The target is a DUF4326 domain-containing protein from Actinomycetes.

Target sequence: MPRRHQKPSRHELKGWHKPPDSIVITRPSRFGNPYKVRPYGPYTAEEAAGLYERDLLAGGVESAPGRPPTTIEELRRRAGGLDVVCTCDLDAACHGDVILKYANT

Starting nanobody, numbered sequentially along the chain like the target: DVQLQASGGGSVQAGGSLRLSCVASQNIDDFPILGWYRQVPGSQRERVALILAGREIYAGSVEGRFTISRDNAKNSIYLQMNNLKPEDSAVYYCRAFSRRSYWGQGTQVTVSS

Predicted starting complex, target first:
């Protein structure tokens, strides 16, 4: 069952490797959440994740202006069966929860 | 606009249980985030439990004791609170969020030793 992993902080990153069969979903990746969490934007973590899901269901998430939206079909193709790597606390809401759901259903 | 009506609060002894209900004026399927939050005077409103993408996410202080659930047919969300502690005393607010937040009016929970 695919899971979320938290990438370590910069000071703990030495020697760390992302898990096998995983995909990084943080910005600037195409799967990054354009809805920024405080203090870098106006949203709480759950709001940012909720807006990601809303956009995904409405036809896709525009990760950057002028780029084609990320769709559910792209998530299935590129992230299906993979764990996801983000920086969010594992007990917090994250757009990674949305990706895991829609890539695998 | 969306209206949320919270109920089910009350006074209970420590170790007791309460079930909070929140009825929405429109279909709760429209909201990526449905949740319960609580606030004590002088503090910020804090997340207690929410549903996102089919995942139930709990504050660590309530995990294992509280259960969030929903009933789409009744446009309702619920919070089952078991093994209540005095530190759970607060006003509890339900929330629905898609583009902006809609909040219930609050329901007081008071847990005495």
């Amino acid at each position: 069952m695919p899971r979320r992993h938290q990438k370590p902080s910069r000071h703990e990153l030495k020697g760390w490797h992302k898990p096998p069969d995983s995909i990084v979903i943080t910005r600037p990746s195409r799967f990054g959440n354009p809805y920024k969490v405080r203090p870098y934007g106006p949203y709480t973590a759950e709001e940012a994740a909720g807006l990601y899901e809303r956009d995904l269901l409405a036809g896709g998430v525009e990760s950057a202006p002028g780029r084609p939206p990320t769709t559910i079909e792209e998530l299935r193709r590129r992230a299906g069966g993979l764990d996801v790597v983000c920086t969010c606390d594992l007990d917090a809401a994250c757009h990674g929860d949305v990706i895991l759901k829609y890539a695998n259903t | 606009d969306v209206q949320l009506q919270a109920s089910g609060g009350g006074s209970v002894q420590a170790g007791g249980s309460l079930r909070l209900s929140c009825v929405a004026s429109q279909n709760i399927d429209d909201f990526p985030i449905l949740g319960w939050y609580r606030q004590v005077p002088g503090s910020q409103r804090e997340r207690v439990a929410l549903i996102l993408a089919g995942r139930e996410i709990y504050a660590g202080s309530v995990e294992g004791r509280f259960t969030i659930s929903r009933d789409n047919a009744k446009n309702s969300i619920y919070l089952q609170m078991n093994n209540l502690k005095p530190e759970d005393s607060a006003v509890y607010y339900c929330r629905a969020f898609s583009r902006r937040s809609y909040w219930g009016q609050g329901t007081q929970v008071t847990v005495s030793s």

All structures, gains and losses described here were computed rather than measured.

## Mutant 1: I57->P and R99->L

These swaps left the predicted hold on the target far looser than the starting design's. I57 in CDR2 had rested against target A93, while R99 in CDR3 sat near the like-charged target R54. The mutant had no reliable docking position. Removing that repulsion looked helpful on paper, but proline may have distorted the CDR2 backbone.

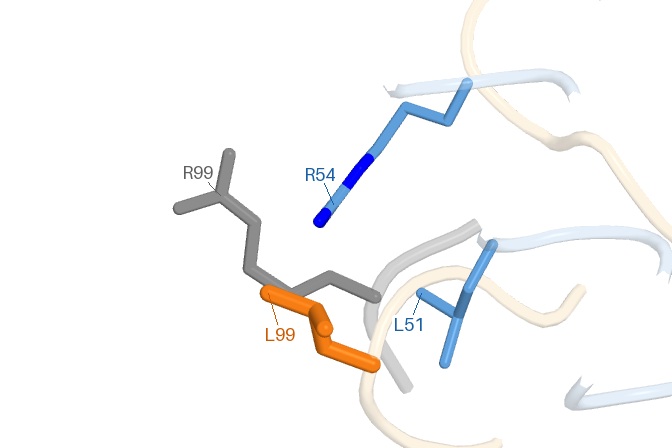
R99->L near target L51 and R54, with the old side chain gray, the new one orange and target residues blue. Only one of the repeated predictions is pictured each time, with dashes for its possible hydrogen bonds; the text follows the consensus of the predictions, so the two can differ.

## Mutant 2: L50->I and G54->A

The predicted outcome for target engagement was a large loss. In CDR2, L50 had leaned on target E46 and G54 had grazed target K101. No dependable complex emerged. Isoleucine branches closer to the backbone than leucine, and alanine restricts turns that glycine allows, so either could have disturbed the loop.

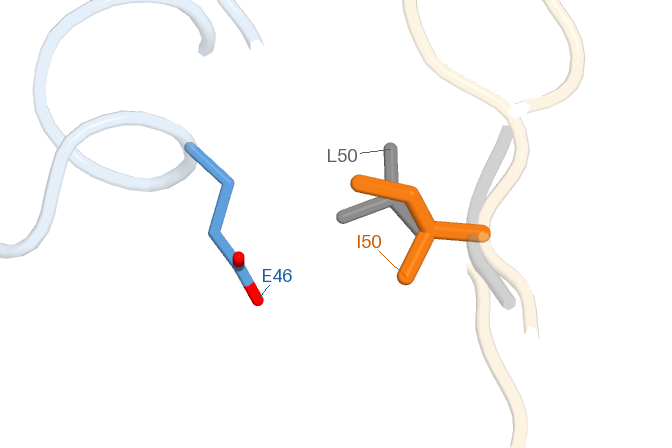
L50->I beside target E46.

## Mutant 3: I33->V and R55->M

Introducing this pair raised the predicted affinity, making it the best design so far. In CDR1, the smaller V33 kept contact with target E46 but lost G50. In CDR2, M55 still lay against target D97, giving up arginine's salt bridge there and its hydrogen bond to the target L90 backbone. Binder P32 and L52 also lost touch with target R54 and V98, respectively. However, R55 had been close to target R4, and relieving that repulsion may have outweighed the losses.

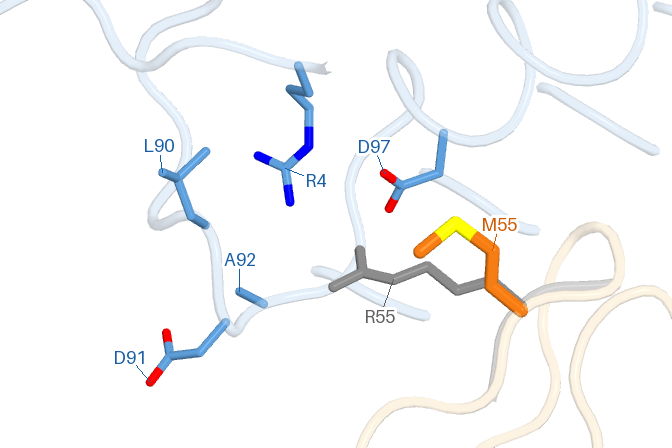
R55->M among target R4, L90 and D97.

## Mutant 4: L52->I and F97->L

For these swaps, the computed verdict was strongly unfavorable against the best design so far. L52 in CDR2 had contacted target A49, and F97 in CDR3 had covered target E47 and L51. Both replacements were hydrophobic, yet the mutant could not be placed with confidence, suggesting that shape mattered at one or both sites.

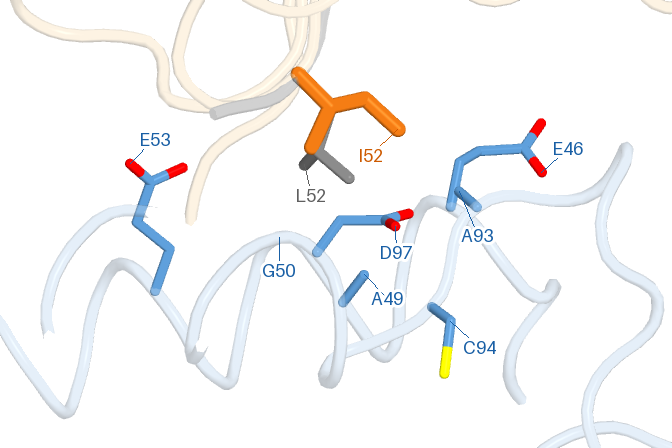
L52->I overlaid on the earlier pose, near target E46, A49 and A93.

## Mutant 5: F97->H and R99->K

With this pair, predicted binding weakened sharply, and no trustworthy pose remained. Histidine offered a smaller, more polar ring where F97 had met target E47 and L51. Lysine kept the positive charge where R99 had pressed against target R54, so it probably did little to ease the repulsion.

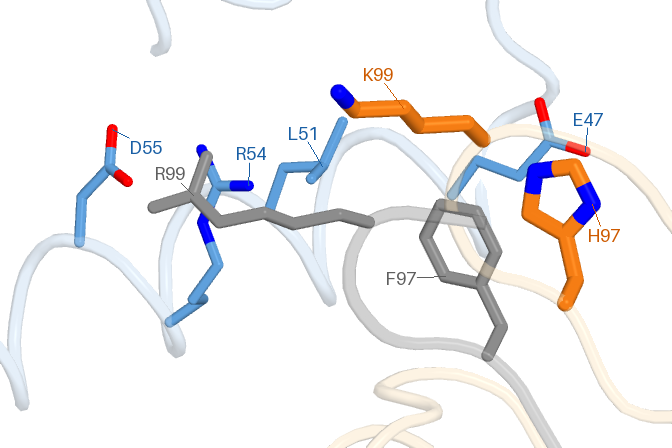
F97->H and R99->K near target E47, L51 and R54.

## Mutant 6: L50->S and R95->N

These swaps left the modelled grip much looser, without a settled binding position. R95 in CDR3 had formed salt bridges with target E46 and E47, which short, neutral asparagine could not reproduce. Serine also removed most of the side chain that L50 had laid against E46. Both changes plausibly undermined binding at this acidic patch.

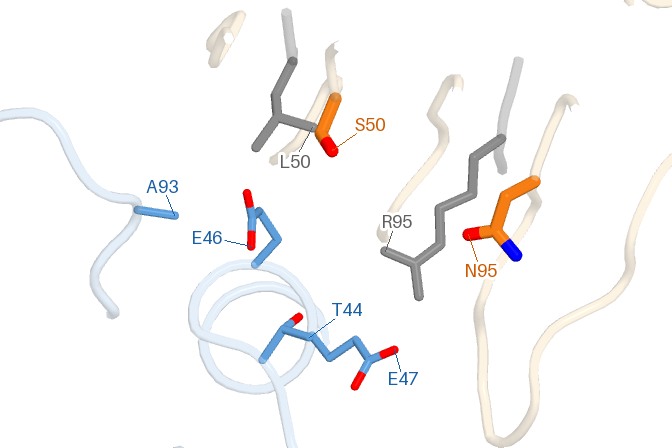
R95->N and L50->S around target E46 and E47.

## Mutant 7: L52->G and I57->L

The computed result was a steep loss of engagement. Binder L52 and I57 had touched target A49 and A93, respectively, and the mutant found no convincing pose. Glycine removed a hydrophobic side chain and added flexibility, making it the more obvious suspect, although the swaps were not separated.

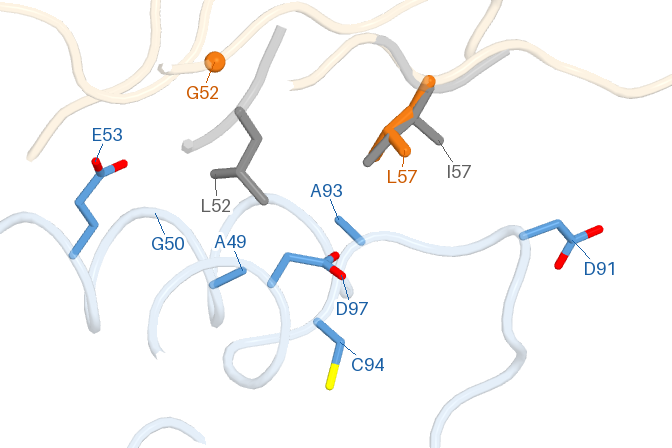
L52->G and I57->L overlaid on the earlier pose, near target A49 and A93.

## Mutant 8: V33->H and R99->E

Introducing these swaps greatly lowered the expected affinity. Glutamate could in principle have attracted target R54, which R99 had faced, but no reliable complex supported that idea. Histidine may have been too bulky where V33 had sat against target E46.

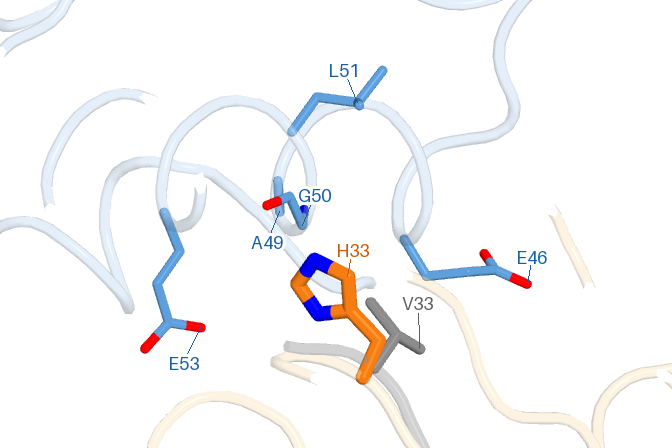
V33->H overlaid on the earlier pose, near target E46, A49 and G50.

## Mutant 9: M55->Y and R95->Y

The predicted verdict here was heavily unfavorable, and the binder shifted on the target. Y95 still touched target E47 and hydrogen-bonded to it, but both of arginine's salt bridges were gone. Y55 only brushed target D97 and nearby residues, whereas methionine had sat firmly against D97.

Binder L52 reached target G50, and the backbones of binder A53 and G54 hydrogen-bonded to target E53. Meanwhile, A53 left target V98 and K101, and binder P32 left E53. The new contacts seemingly could not compensate for the lost charge pairing and packing.

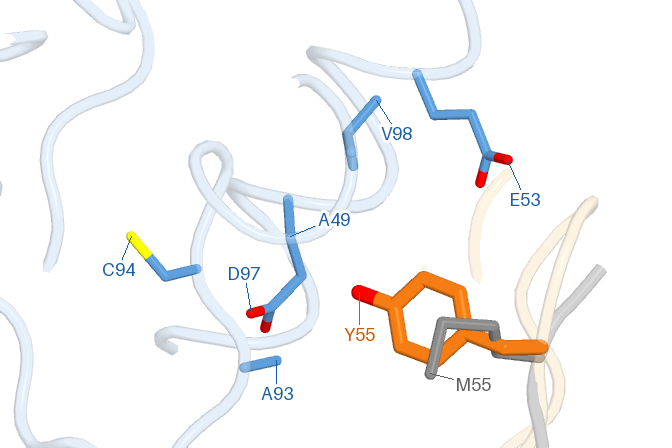
M55->Y near target A49, E53 and D97, with the old binder overlaid on the new pose.

## Mutant 10: L50->K and L52->K

With two lysines in CDR2, predicted binding fell sharply and the pose became uncertain. The leucines had contacted target E46 and A49, respectively. Although positive charge might seem to suit E46, these positions probably needed nonpolar packing, and burying lysines would have been costly.

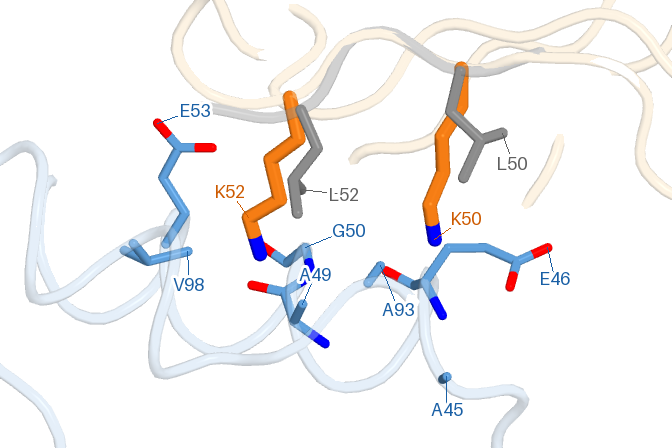
L52->K and L50->K overlaid on the earlier pose, near target E46 and A49.

## Mutant 11: I57->F and R100->E

This pair tightened the predicted hold and became the best design so far. Where I57 had reached only target A93, the broader F57 ring covered A92, A93 and D97. Binder A53 also gained contact with D97, while framework R47 lost a hydrogen bond to the target D91 backbone. Position 100 in CDR3 had no consistent target contact before or after. The ring offered the clearer explanation, but the charge reversal may have contributed indirectly.

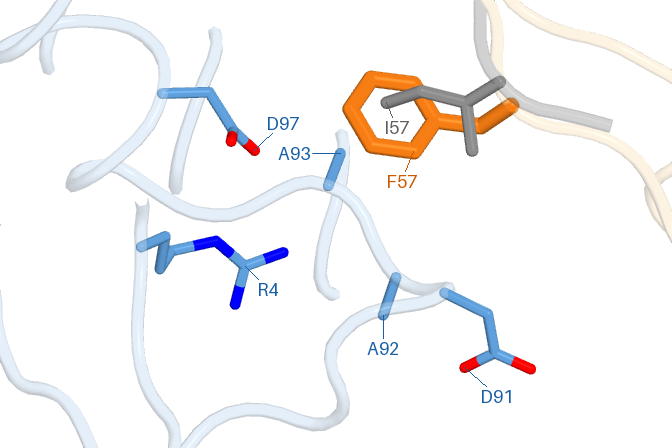
I57->F against target A92, A93 and D97.

## Mutant 12: L52->Y and F97->L

The modelled outcome was a major loss relative to the new best design, with no credible docking. Tyrosine may have crowded the space where L52 had met target A49 and A93. Leucine again took away the binder's ring over target E47 and L51, so either swap could have been responsible.

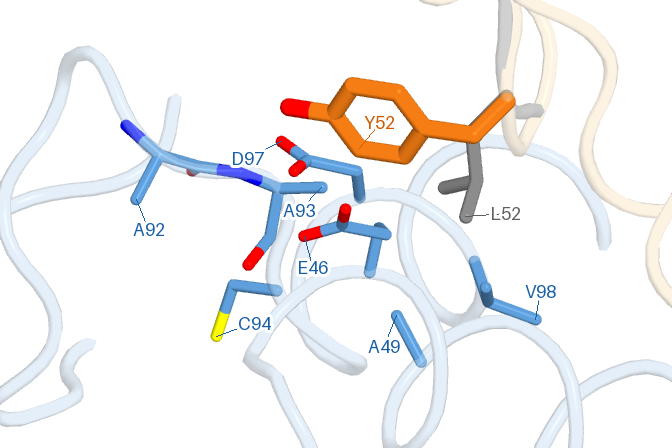
L52->Y overlaid on the earlier pose, near target A49, A93 and D97.

## Mutant 13: L50->G and L52->F

Introducing this pair cut the predicted affinity drastically and left the complex unresolved. Glycine removed the side chain that had met target E46, while phenylalanine added bulk beside target A49 and A93. Enlarging one binder residue apparently did not make up for shrinking its neighbor.

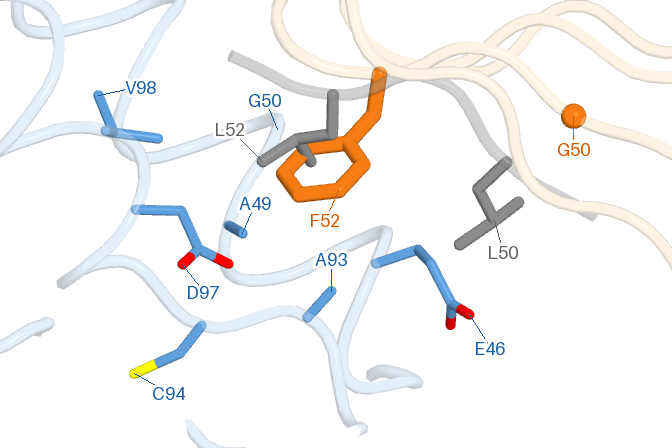
L52->F and L50->G near target E46, A49 and A93.

## Mutant 14: F57->L and S98->M

The computed verdict on these swaps was very unfavorable. The binder's new leucine touched only target A93, giving up the ring's contacts with A92 and D97. Binder L52 also lost A93, and binder A53 lost D97. In CDR3, M98 settled against target R54, which serine had only skimmed along with L51. The reduced CDR2 coverage supported a role for the ring at 57, though methionine may have carried its own cost.

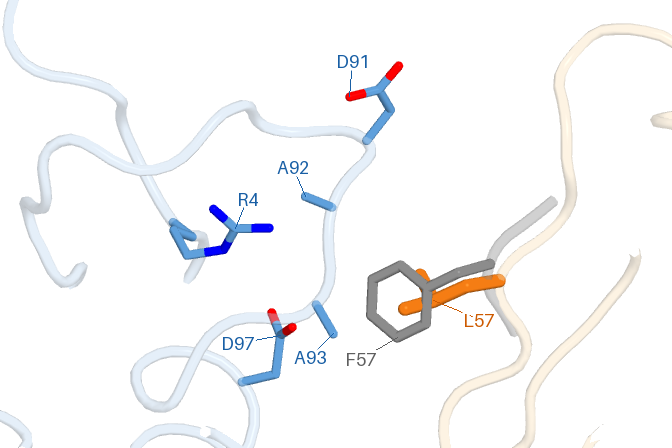
F57->L near target A92, A93 and D97.

## Mutant 15: L50->R and F97->L

With these swaps, expected binding dropped steeply, and no pose was convincing. Arginine might have paired with target E46, but may have fitted poorly in the space L50 had filled. F97->L again removed the ring from target E47 and L51, so the effect of arginine itself remained unclear.

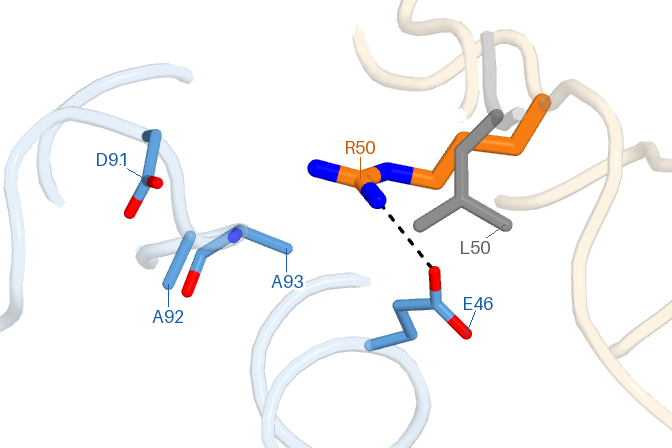
L50->R near target E46 and A93.

## Mutant 16: P32->R and M55->W

These swaps made the predicted hold tighter, and both were carried forward. In CDR1, R32 kept proline's contacts with target G50 and E53, extended to R54 and L57, and formed a salt bridge with E53. W55 retained methionine's contact with target D97, hydrogen-bonded to its backbone and reached target L100. Binder L52 traded target A93 for E46, and binder A53 lost D97. Both new side chains added packing and a polar bond, so they may have shared the credit.

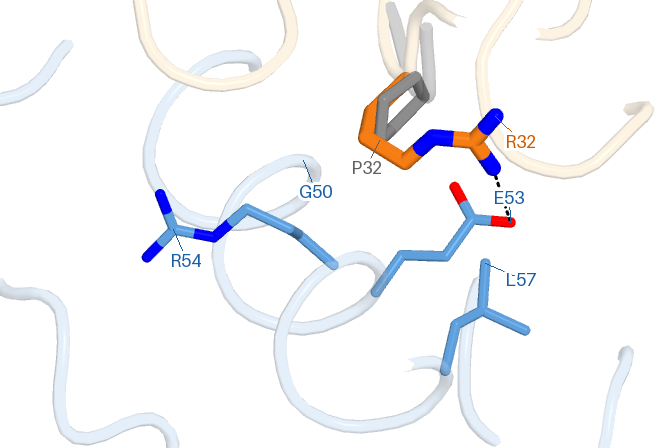
P32->R against target G50, E53, R54 and L57.

## Mutant 17: Y58->H and F97->K

The predicted outcome was a severe loss of engagement against the best design so far. Y58 in CDR2 had made only glancing contact with target D91, while F97 had lain across target E47 and L51. The mutant had no dependable pose. Lysine could have complemented E47, but was probably a poor partner for hydrophobic L51.

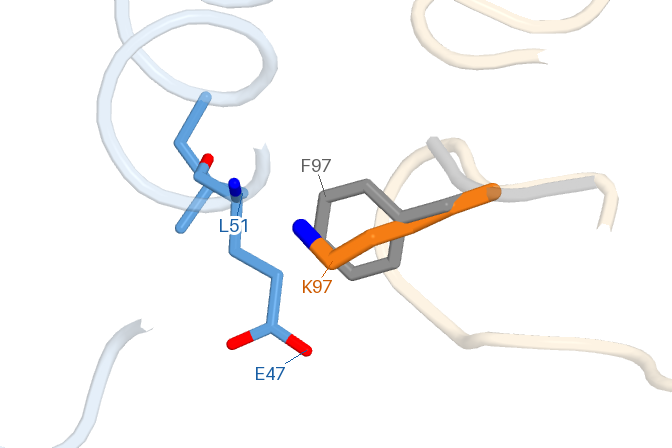
F97->K overlaid on the earlier pose, near target E47 and L51.

## Mutant 18: L52->G and F57->P

Introducing these swaps lowered the computed affinity substantially and left the docking uncertain. Glycine removed the side chain that had met target E46 and A49, and proline replaced the ring spanning target A92, A93 and D97. Together they likely stripped away much of CDR2's packing and altered its backbone.

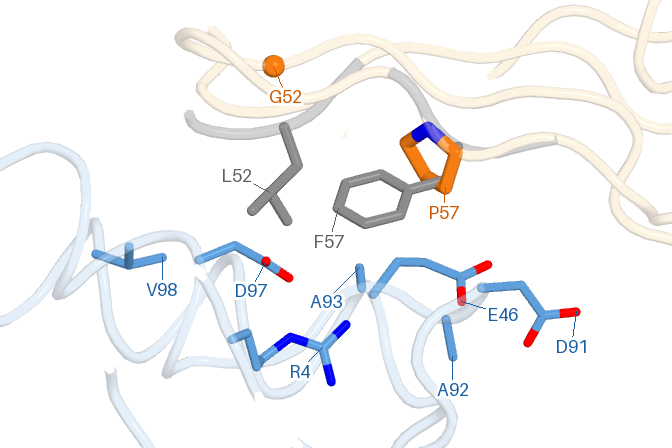
F57->P and L52->G overlaid on the earlier pose, near target E46, A92, A93 and D97.

## What the predictions favored

Mutant 16 was the best overall, with a confidently modelled interface and far better predicted binding than the start. It carried P32->R, I33->V, R55->W (by way of methionine), I57->F and R100->E.

Final sequence: DVQLQASGGGSVQAGGSLRLSCVASQNIDDFRVLGWYRQVPGSQRERVALILAGWEFYAGSVEGRFTISRDNAKNSIYLQMNNLKPEDSAVYYCRAFSRESYWGQGTQVTVSS

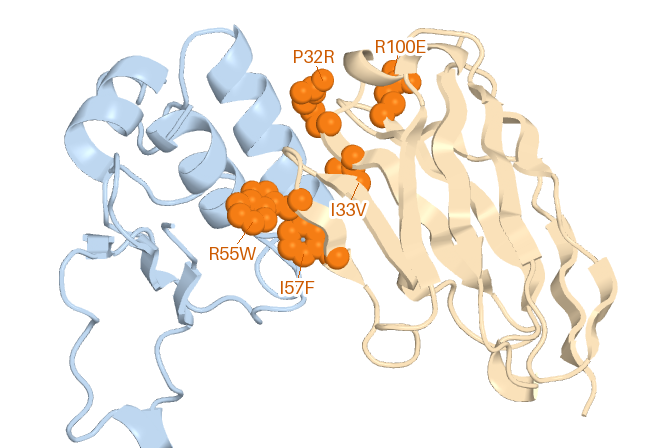
The final complex, with the target pale blue, the binder pale orange and side chains that differ from the start as orange spheres.

The predictions favored positive charge at specific acidic sites: binder R95 against target E46 and E47, and binder R32 against target E53. Target E46 was also surrounded by the binder's aliphatic V33, L50 and L52, with a hydrogen bond from framework Y37. Framework R47 bonded to the target D91 backbone, and small binder A53 sat against target V98 and K101.

Elsewhere they favored broad aromatic side chains: binder F97 over target E47 and L51, F57 over target A92, A93 and D97, and W55 against target D97 and L100.

Since swaps always came in pairs, the warnings about individual positions are inferences. Every mutant that replaced binder L50, L52, R95 or F97 fared far worse, even with conservative changes. So did those that replaced R99, despite its like-charged neighbor, target R54. The predictions therefore favored keeping those residues and avoiding proline or leucine at 57, histidine at 33, and glycine or positive charge in place of the CDR2 leucines.